A minibinder for a Tr-type G domain

The target was a Tr-type G domain-containing protein, or possibly one domain of it. Its binding site combined a beta strand near the N-terminus with neighbouring helices and loops.

Target sequence: MDGGILVVSAPDGPMPQTKEHILLARQVGVPSLVCFLNKVDAIDDPELLELVEMELRDLLNFYKFPGDEIPIVRGSALSTLQGTNEDLGKKAILKLMEAVDQYITHYKKSAHF

Starting binder, 77 residues: DNDNLVLIKKKNKPIFLIIYEDDGGAFVIARTKDGVALSYFDKDGKLKGQVPLDNPNSKIKEIPDFKDLIKKIKIIQ

A model of the two together, with the target as the first chain:
Amino acid sequence: MDGGILVVSAPDGPMPQTKEHILLARQVGVPSLVCFLNKVDAIDDPELLELVEMELRDLLNFYKFPGDEIPIVRGSALSTLQGTNEDLGKKAILKLMEAVDQYITHYKKSAHF
Amino acid sequence: DNDNLVLIKKKNKPIFLIIYEDDGGAFVIARTKDGVALSYFDKDGKLKGQVPLDNPNSKIKEIPDFKDLIKKIKIIQ
Repeated sequence: MDGGILVVSAPDGPMPQTKEHILLARQVGVPSLVCFLNKVDAIDDPELLELVEMELRDLLNFYKFPGDEIPIVRGSALSTLQGTNEDLGKKAILKLMEAVDQYITHYKKSAHF
Repeated sequence: DNDNLVLIKKKNKPIFLIIYEDDGGAFVIARTKDGVALSYFDKDGKLKGQVPLDNPNSKIKEIPDFKDLIKKIKIIQ
């Protein structure tokens, strides 16, 4: 395995299954993780989002992943489908795919802006 | 549940991400030669919506049947 993408629901935060997924990634020897914090459209409080992200980073650190360095992208798959919030929608999904390209697969695009 | 883990091997192309929903459906994000798109499949595996993300004229036509897609991707729920 060359890496993994961990999906966490922001309103729920890290759950017992989240711990099991991180532990499994550790046991199979996954060298890299990228996280997607989904359903951010359901949260009005930016302080809650910061708390959930901090909790996720602490959990990653506990299982000896580099929780302070792992990309965590906030977004909404639902907002992407509906076209209702570009920053939580398509822009966030594209940021997620860029993080996967850079942190896991190390895919190099020739395109520049 | 809402959480999942997608395991990636560099040999597996294109890269797919799947996000399960409480209703039994799933979002699929795929990168193909034509661009990145998000698709939504219902609990029966029927495609219900699709949005191109980085090329507004692109449509992802090479997403396999949802059941076949799941067999190719290591997803831990």

The binder's first strand paired with the target strand, while its sheet rested against the helices. All structures and binding effects here were computed, and none was measured. Each variant was made from the baseline, meaning the best design so far.

1. The N4V, F27R, L38F variant was predicted to bind much less strongly. Binder Asn4 had paired with target Val7, while binder Phe27 and Leu38 covered target Ala77 and Leu81. The variant had no reliable docked arrangement. Putting charged arginine on that hydrophobic patch was a plausible cause, though not an isolated one.

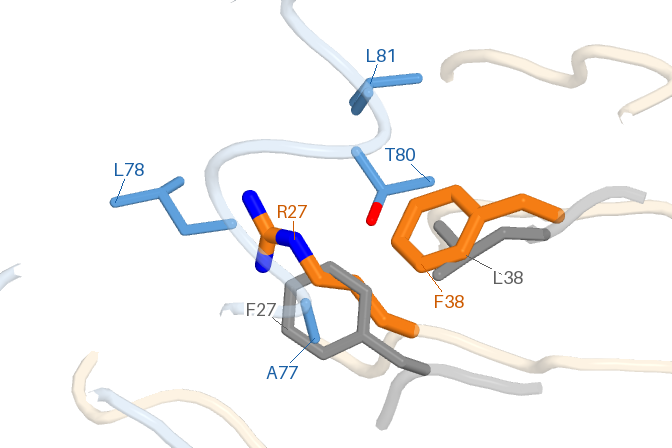
L38F and F27R near target Ala77 and Leu81, with old side chains gray, new ones orange and target residues blue. Here and below, any dashes link polar atoms that lie close in one sampled model; some don't hold up in repeat predictions, and the text doesn't count them.

2. Relative to the baseline, K10A, L53I and K74L were predicted to bind about the same, and were not kept. Binder Ala10 retained the backbone hydrogen bond to target Asp2, and binder Ile53 still met target Lys90, Ile93 and Leu94. Binder Leu74 only grazed target Met1, suggesting that contact was dispensable.

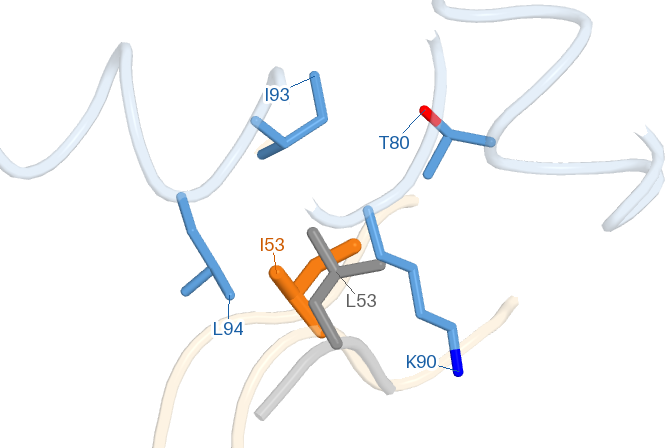
L53I beside target Lys90, Ile93 and Leu94.

3. With N2D, D3N and L38N, predicted binding stayed about level, and the baseline stood. Binder Asp2 lost a hydrogen bond to target Lys39, while binder Asn3 gained one to target Ser9. Binder Asn38 traded hydrophobic packing for hydrogen bonds to target Ala77 and Thr80. Gains and losses may have cancelled.

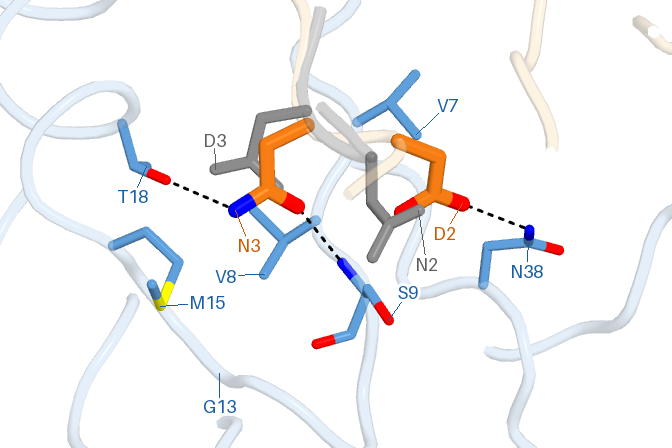
D3N and N2D near target Ser9, Thr18 and Asn38.

4. The D1S, D3N, G49K variant was predicted to bind much more strongly and became the baseline. Binder Ser1 removed a negative charge beside target Asp12. Binder Asn3 kept its hydrogen bond to target Thr18 and added others to the backbone of Ser9 and Gly13, while binder Lys49 bonded to the backbone of target Leu81. Reduced repulsion and new bonds could both have helped.

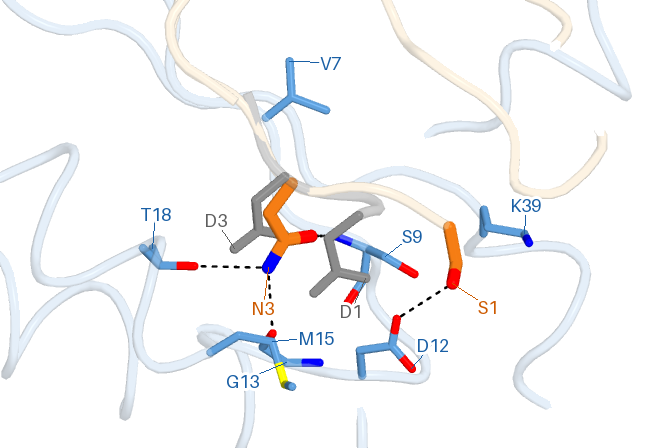
D3N and D1S near target Ser9, Asp12, Gly13 and Thr18.

5. Against this new baseline, L7D, F27I and I29V were expected to bind far worse. Binder Asp7 let go of target Met1, and the smaller side chains at 27 and 29 lost target Leu78 and Met97, respectively. Thinner hydrophobic coverage was a likely explanation.

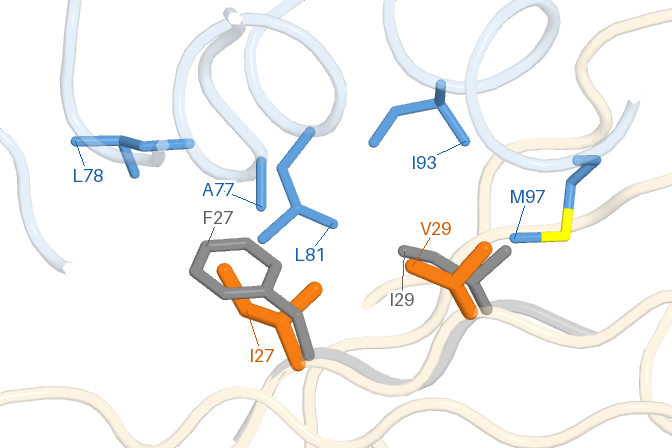
F27I and I29V near target Leu78, Leu81, Ile93 and Met97.

6. With L7R, E21I and I76N, modelled binding fell sharply. Binder Arg7 still reached target Met1, and position 21 had little contact to lose. Binder Asn76, however, left target His21 and Leu24, hinting that this helix needed a nonpolar partner.

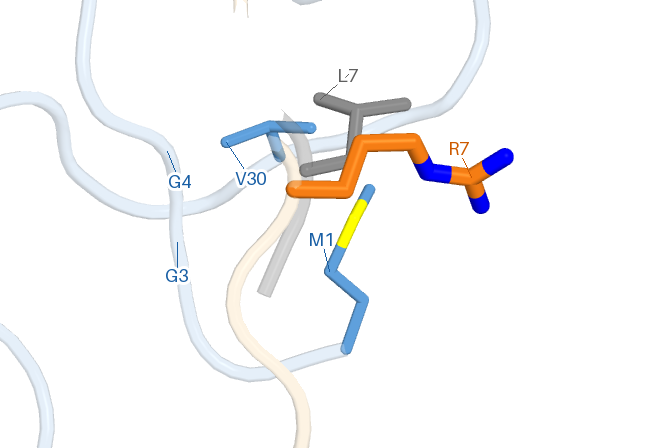
L7R beside target Met1 and Val30.

7. The V6P, K10Q, E21L variant was predicted to bind far more weakly. None of the new residues held a stable target contact. Binder Val6 had paired with the backbone of target Ile5, and binder Lys10 had bonded to target Asp2. Proline lacks an amide hydrogen, so it probably disrupted strand pairing.

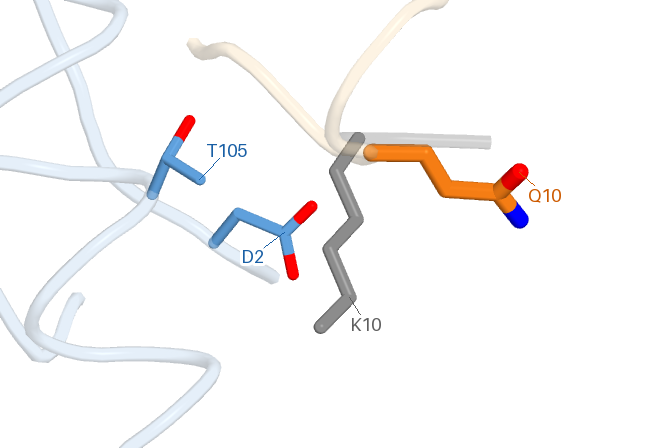
K10Q near target Asp2 and Thr105.

8. Relative to the baseline, N4A, L17V and F27Y were predicted to bind better, and were carried forward. Binder Ala4 preserved backbone pairing with target Val7, binder Val17 added target Met97, and binder Tyr27 kept a ring against target Ala77, Leu78 and Leu81. Elsewhere, binder Glu21 gained a salt bridge to target Lys39. No single mutation could be credited.

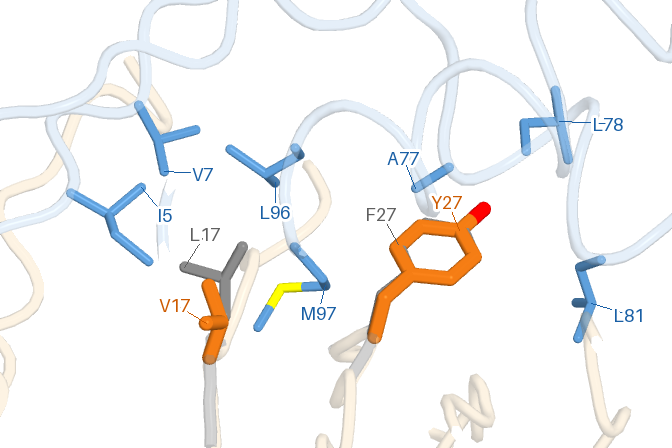
F27Y and L17V near target Ile5, Leu78, Leu81 and Met97.

9. With L7F, G25S and A37V, predicted binding dropped steeply. Binder Phe7 added target Val30, while the other two positions stayed off the interface. Binder Asn3 lost target Val8 and Gly13, so the bulky ring may have shifted the paired strand.

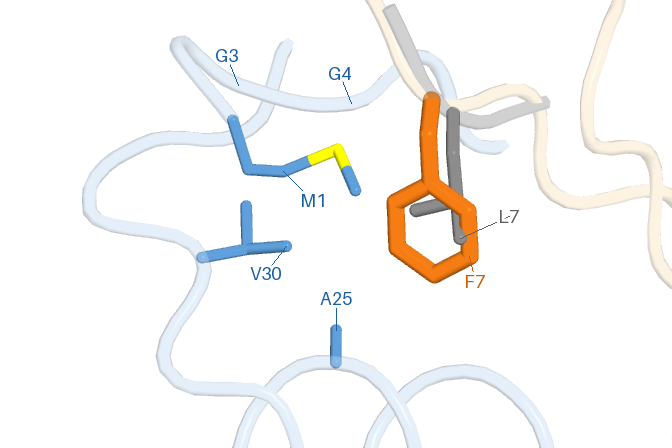
L7F near target Met1, Gly4 and Val30.

10. The K10R, V36N, D54A variant was expected to bind much less strongly. Binder Arg10 kept lysine's contacts, but binder Asn36 lost target Met97 and binder Ala54 lost target Leu94. Poorer packing along that helix was a plausible cost.

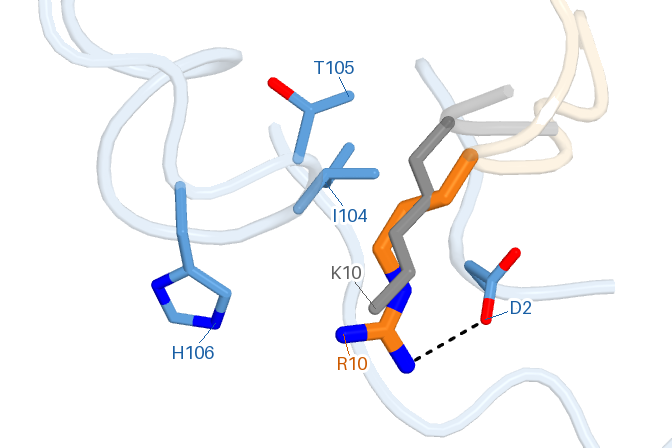
K10R beside target Asp2 and Thr105.

11. Compared with the baseline, I29N, R31Q and I76V were predicted to bind far worse. Binder Val76 preserved the old contacts. Binder Asn29 lost target Ile93, and neutral Gln31 gave up the salt bridge to target Asp101 and packing against Tyr107, making those two mutations the likelier causes.

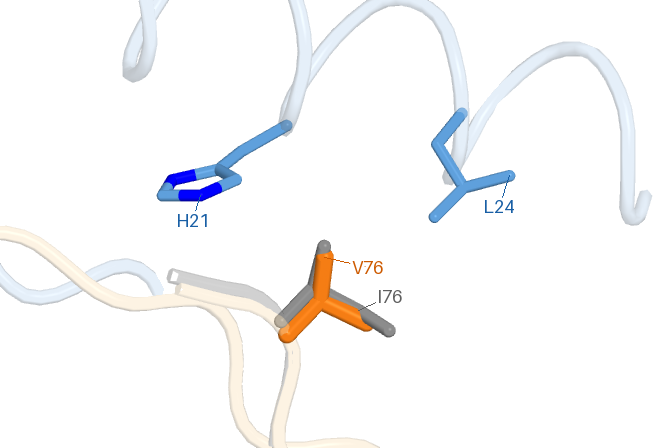
I76V beside target His21 and Leu24.

12. With N3M, K10Q and L38V, computed binding went down sharply. Binder Met3 touched target Met15 and Gln17 but lacked asparagine's hydrogen bonds, probably a poor trade in this polar pocket. Binder Gln10 also lost its bond to target Asp2, although binder Val38 added target Ile93.

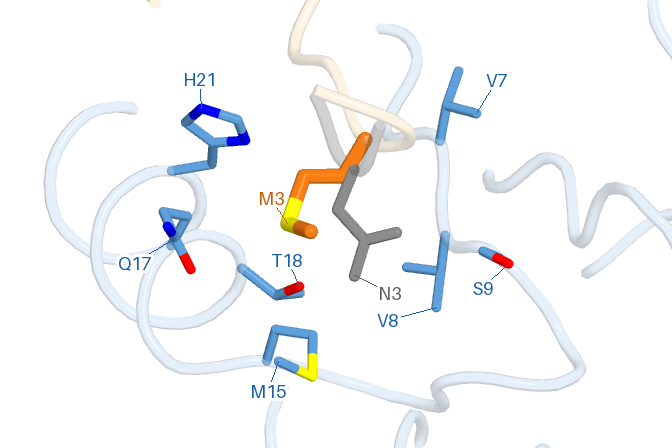
N3M near target Ser9, Met15, Gln17 and Thr18.

13. The R31K, Y40F, L53I variant was predicted to bind less strongly. Binder Lys31 kept the salt bridge but lost target Tyr107, binder Phe40 still met target Leu81, and binder Ile53 lost target Thr80. Since variant 2 tolerated L53I, arginine's broader contact may have mattered more.

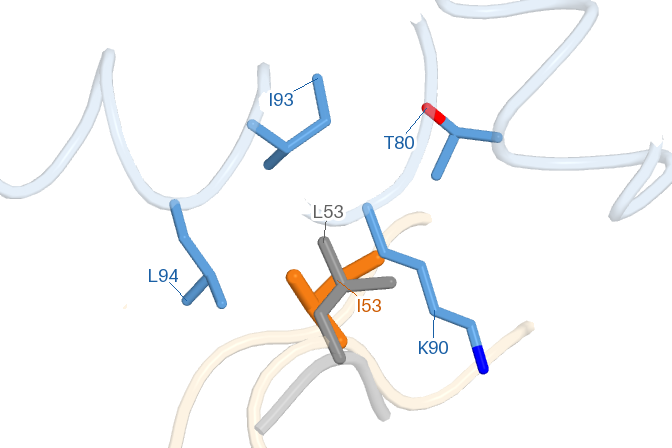
L53I near target Thr80, Lys90 and Leu94.

14. Relative to the baseline, L7F, F41Y and K49G were expected to bind far worse. Binder Gly49 surrendered the bond to target Leu81, and binder Tyr41 stayed off the interface. Binder Phe7 touched more target residues, yet binder Asn3 lost the same contacts as in variant 9, again suggesting a displaced strand.

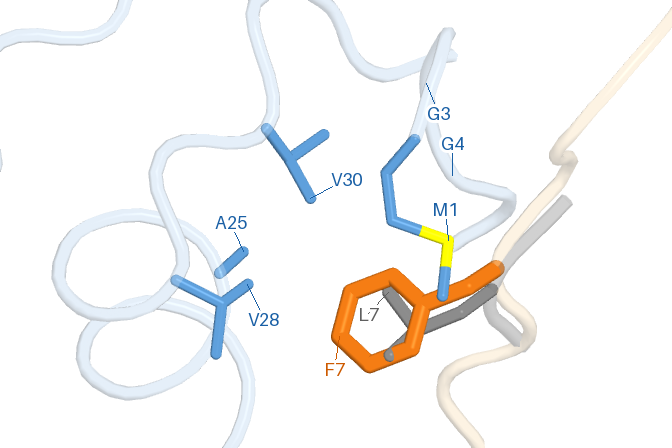
L7F among target Met1, Ala25, Val28 and Val30.

15. With N2Y, N3Q and L7H, predicted binding fell a long way. Binder Tyr2 gained a hydrogen bond to target Asn38, but binder His7 lost target Met1. Binder Gln3 made none of asparagine's hydrogen bonds, perhaps because its amide sat one carbon too far out.

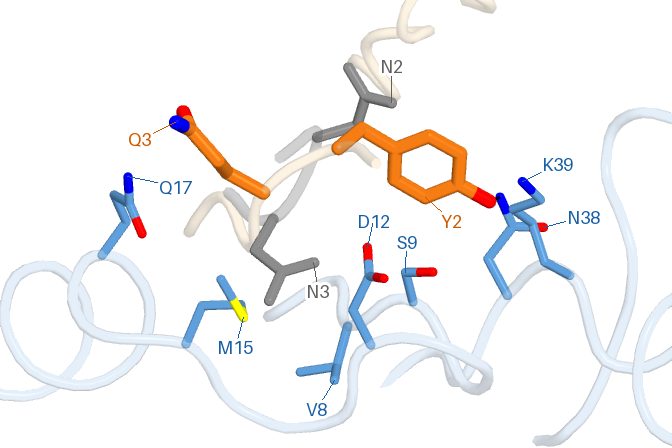
N3Q and N2Y near target Ser9, Gln17, Asn38 and Lys39.

16. The A4V, I8Q, Y27K variant was predicted to bind much more weakly. Backbone pairing survived at binder positions 4 and 8. However, binder Gln8 lost target Ile5 and Ile104, and binder Lys27 lost target Leu81, suggesting that pairing needed hydrophobic support.

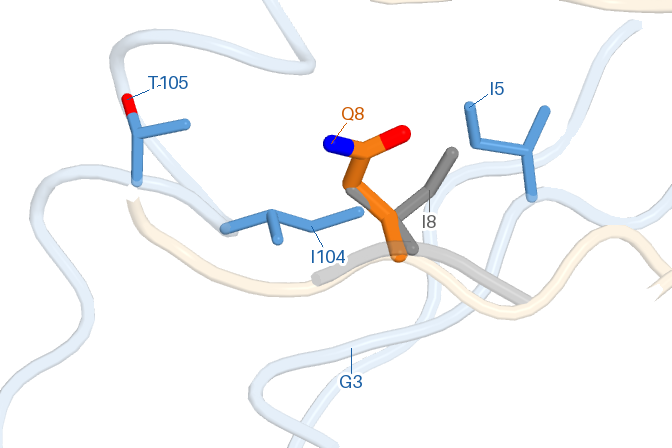
I8Q near target Gly3, Ile5 and Ile104.

17. Against the baseline, S1L, E21Y and Q77N were modelled as binding far worse. Binder Leu1 found no lasting partner, and binder Asn77 kept its backbone bond to target His21. Binder Tyr21 bonded to target Asn38 and Leu78 but forfeited the salt bridge to Lys39, which, with packing losses elsewhere, may have outweighed those gains.

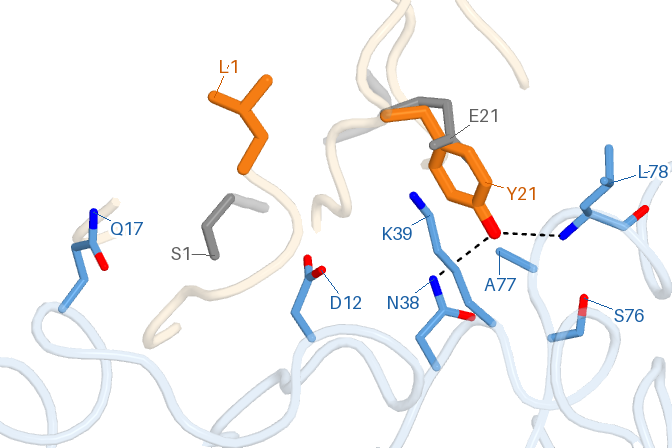
E21Y and S1L near target Asp12, Asn38, Lys39 and Leu78.

18. With L7I, I8T and E21M, predicted binding declined steeply. Binder Ile7 swapped target Met1 for Val30, binder Thr8 lost target Asp2, Ile5 and Ile104, and binder Met21 could not form the salt bridge. Any of these could have contributed.

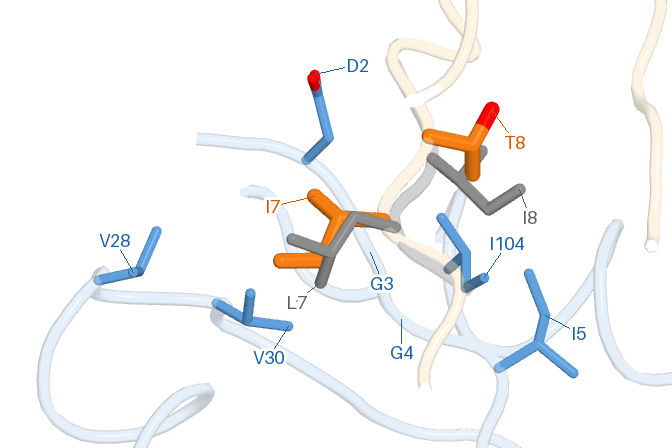
I8T and L7I near target Gly3, Ile5, Val30 and Ile104.

The best design was variant 8, carrying D1S, D3N, N4A, L17V, F27Y and G49K. It was predicted to bind far better than the start, with a confidently modelled interface.

Final sequence: SNNALVLIKKKNKPIFVIIYEDDGGAYVIARTKDGVALSYFDKDGKLKKQVPLDNPNSKIKEIPDFKDLIKKIKIIQ

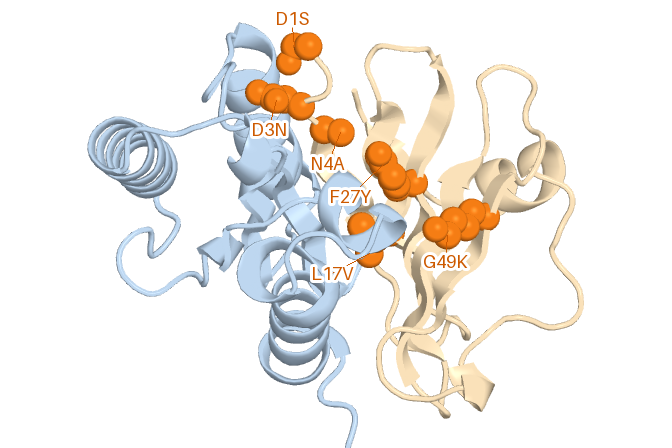
The final complex, with the target pale blue, the binder pale orange and side chains changed from the start as orange spheres.

Because mutations came in threes, preferences at single positions remain inferences. The predictions favored a binder strand whose backbone paired with the target through positions 4, 6 and 8, with leucine at 7 and isoleucine at 8. Against the target helices, they favored an aromatic ring at binder position 27 and nonpolar side chains at 17, 29, 36, 53 and 76.

Around that core, they favored a binder with serine at 1, asparagine at 3 and lysine at 49, plus glutamate at 21 facing target Lys39 and arginine at 31 facing target Asp101. They argued against proline in the paired strand, rings or charges at 7, longer side chains at 3, polar replacements at 8, 29, 36 and 76, and negative charge beside target Asp12.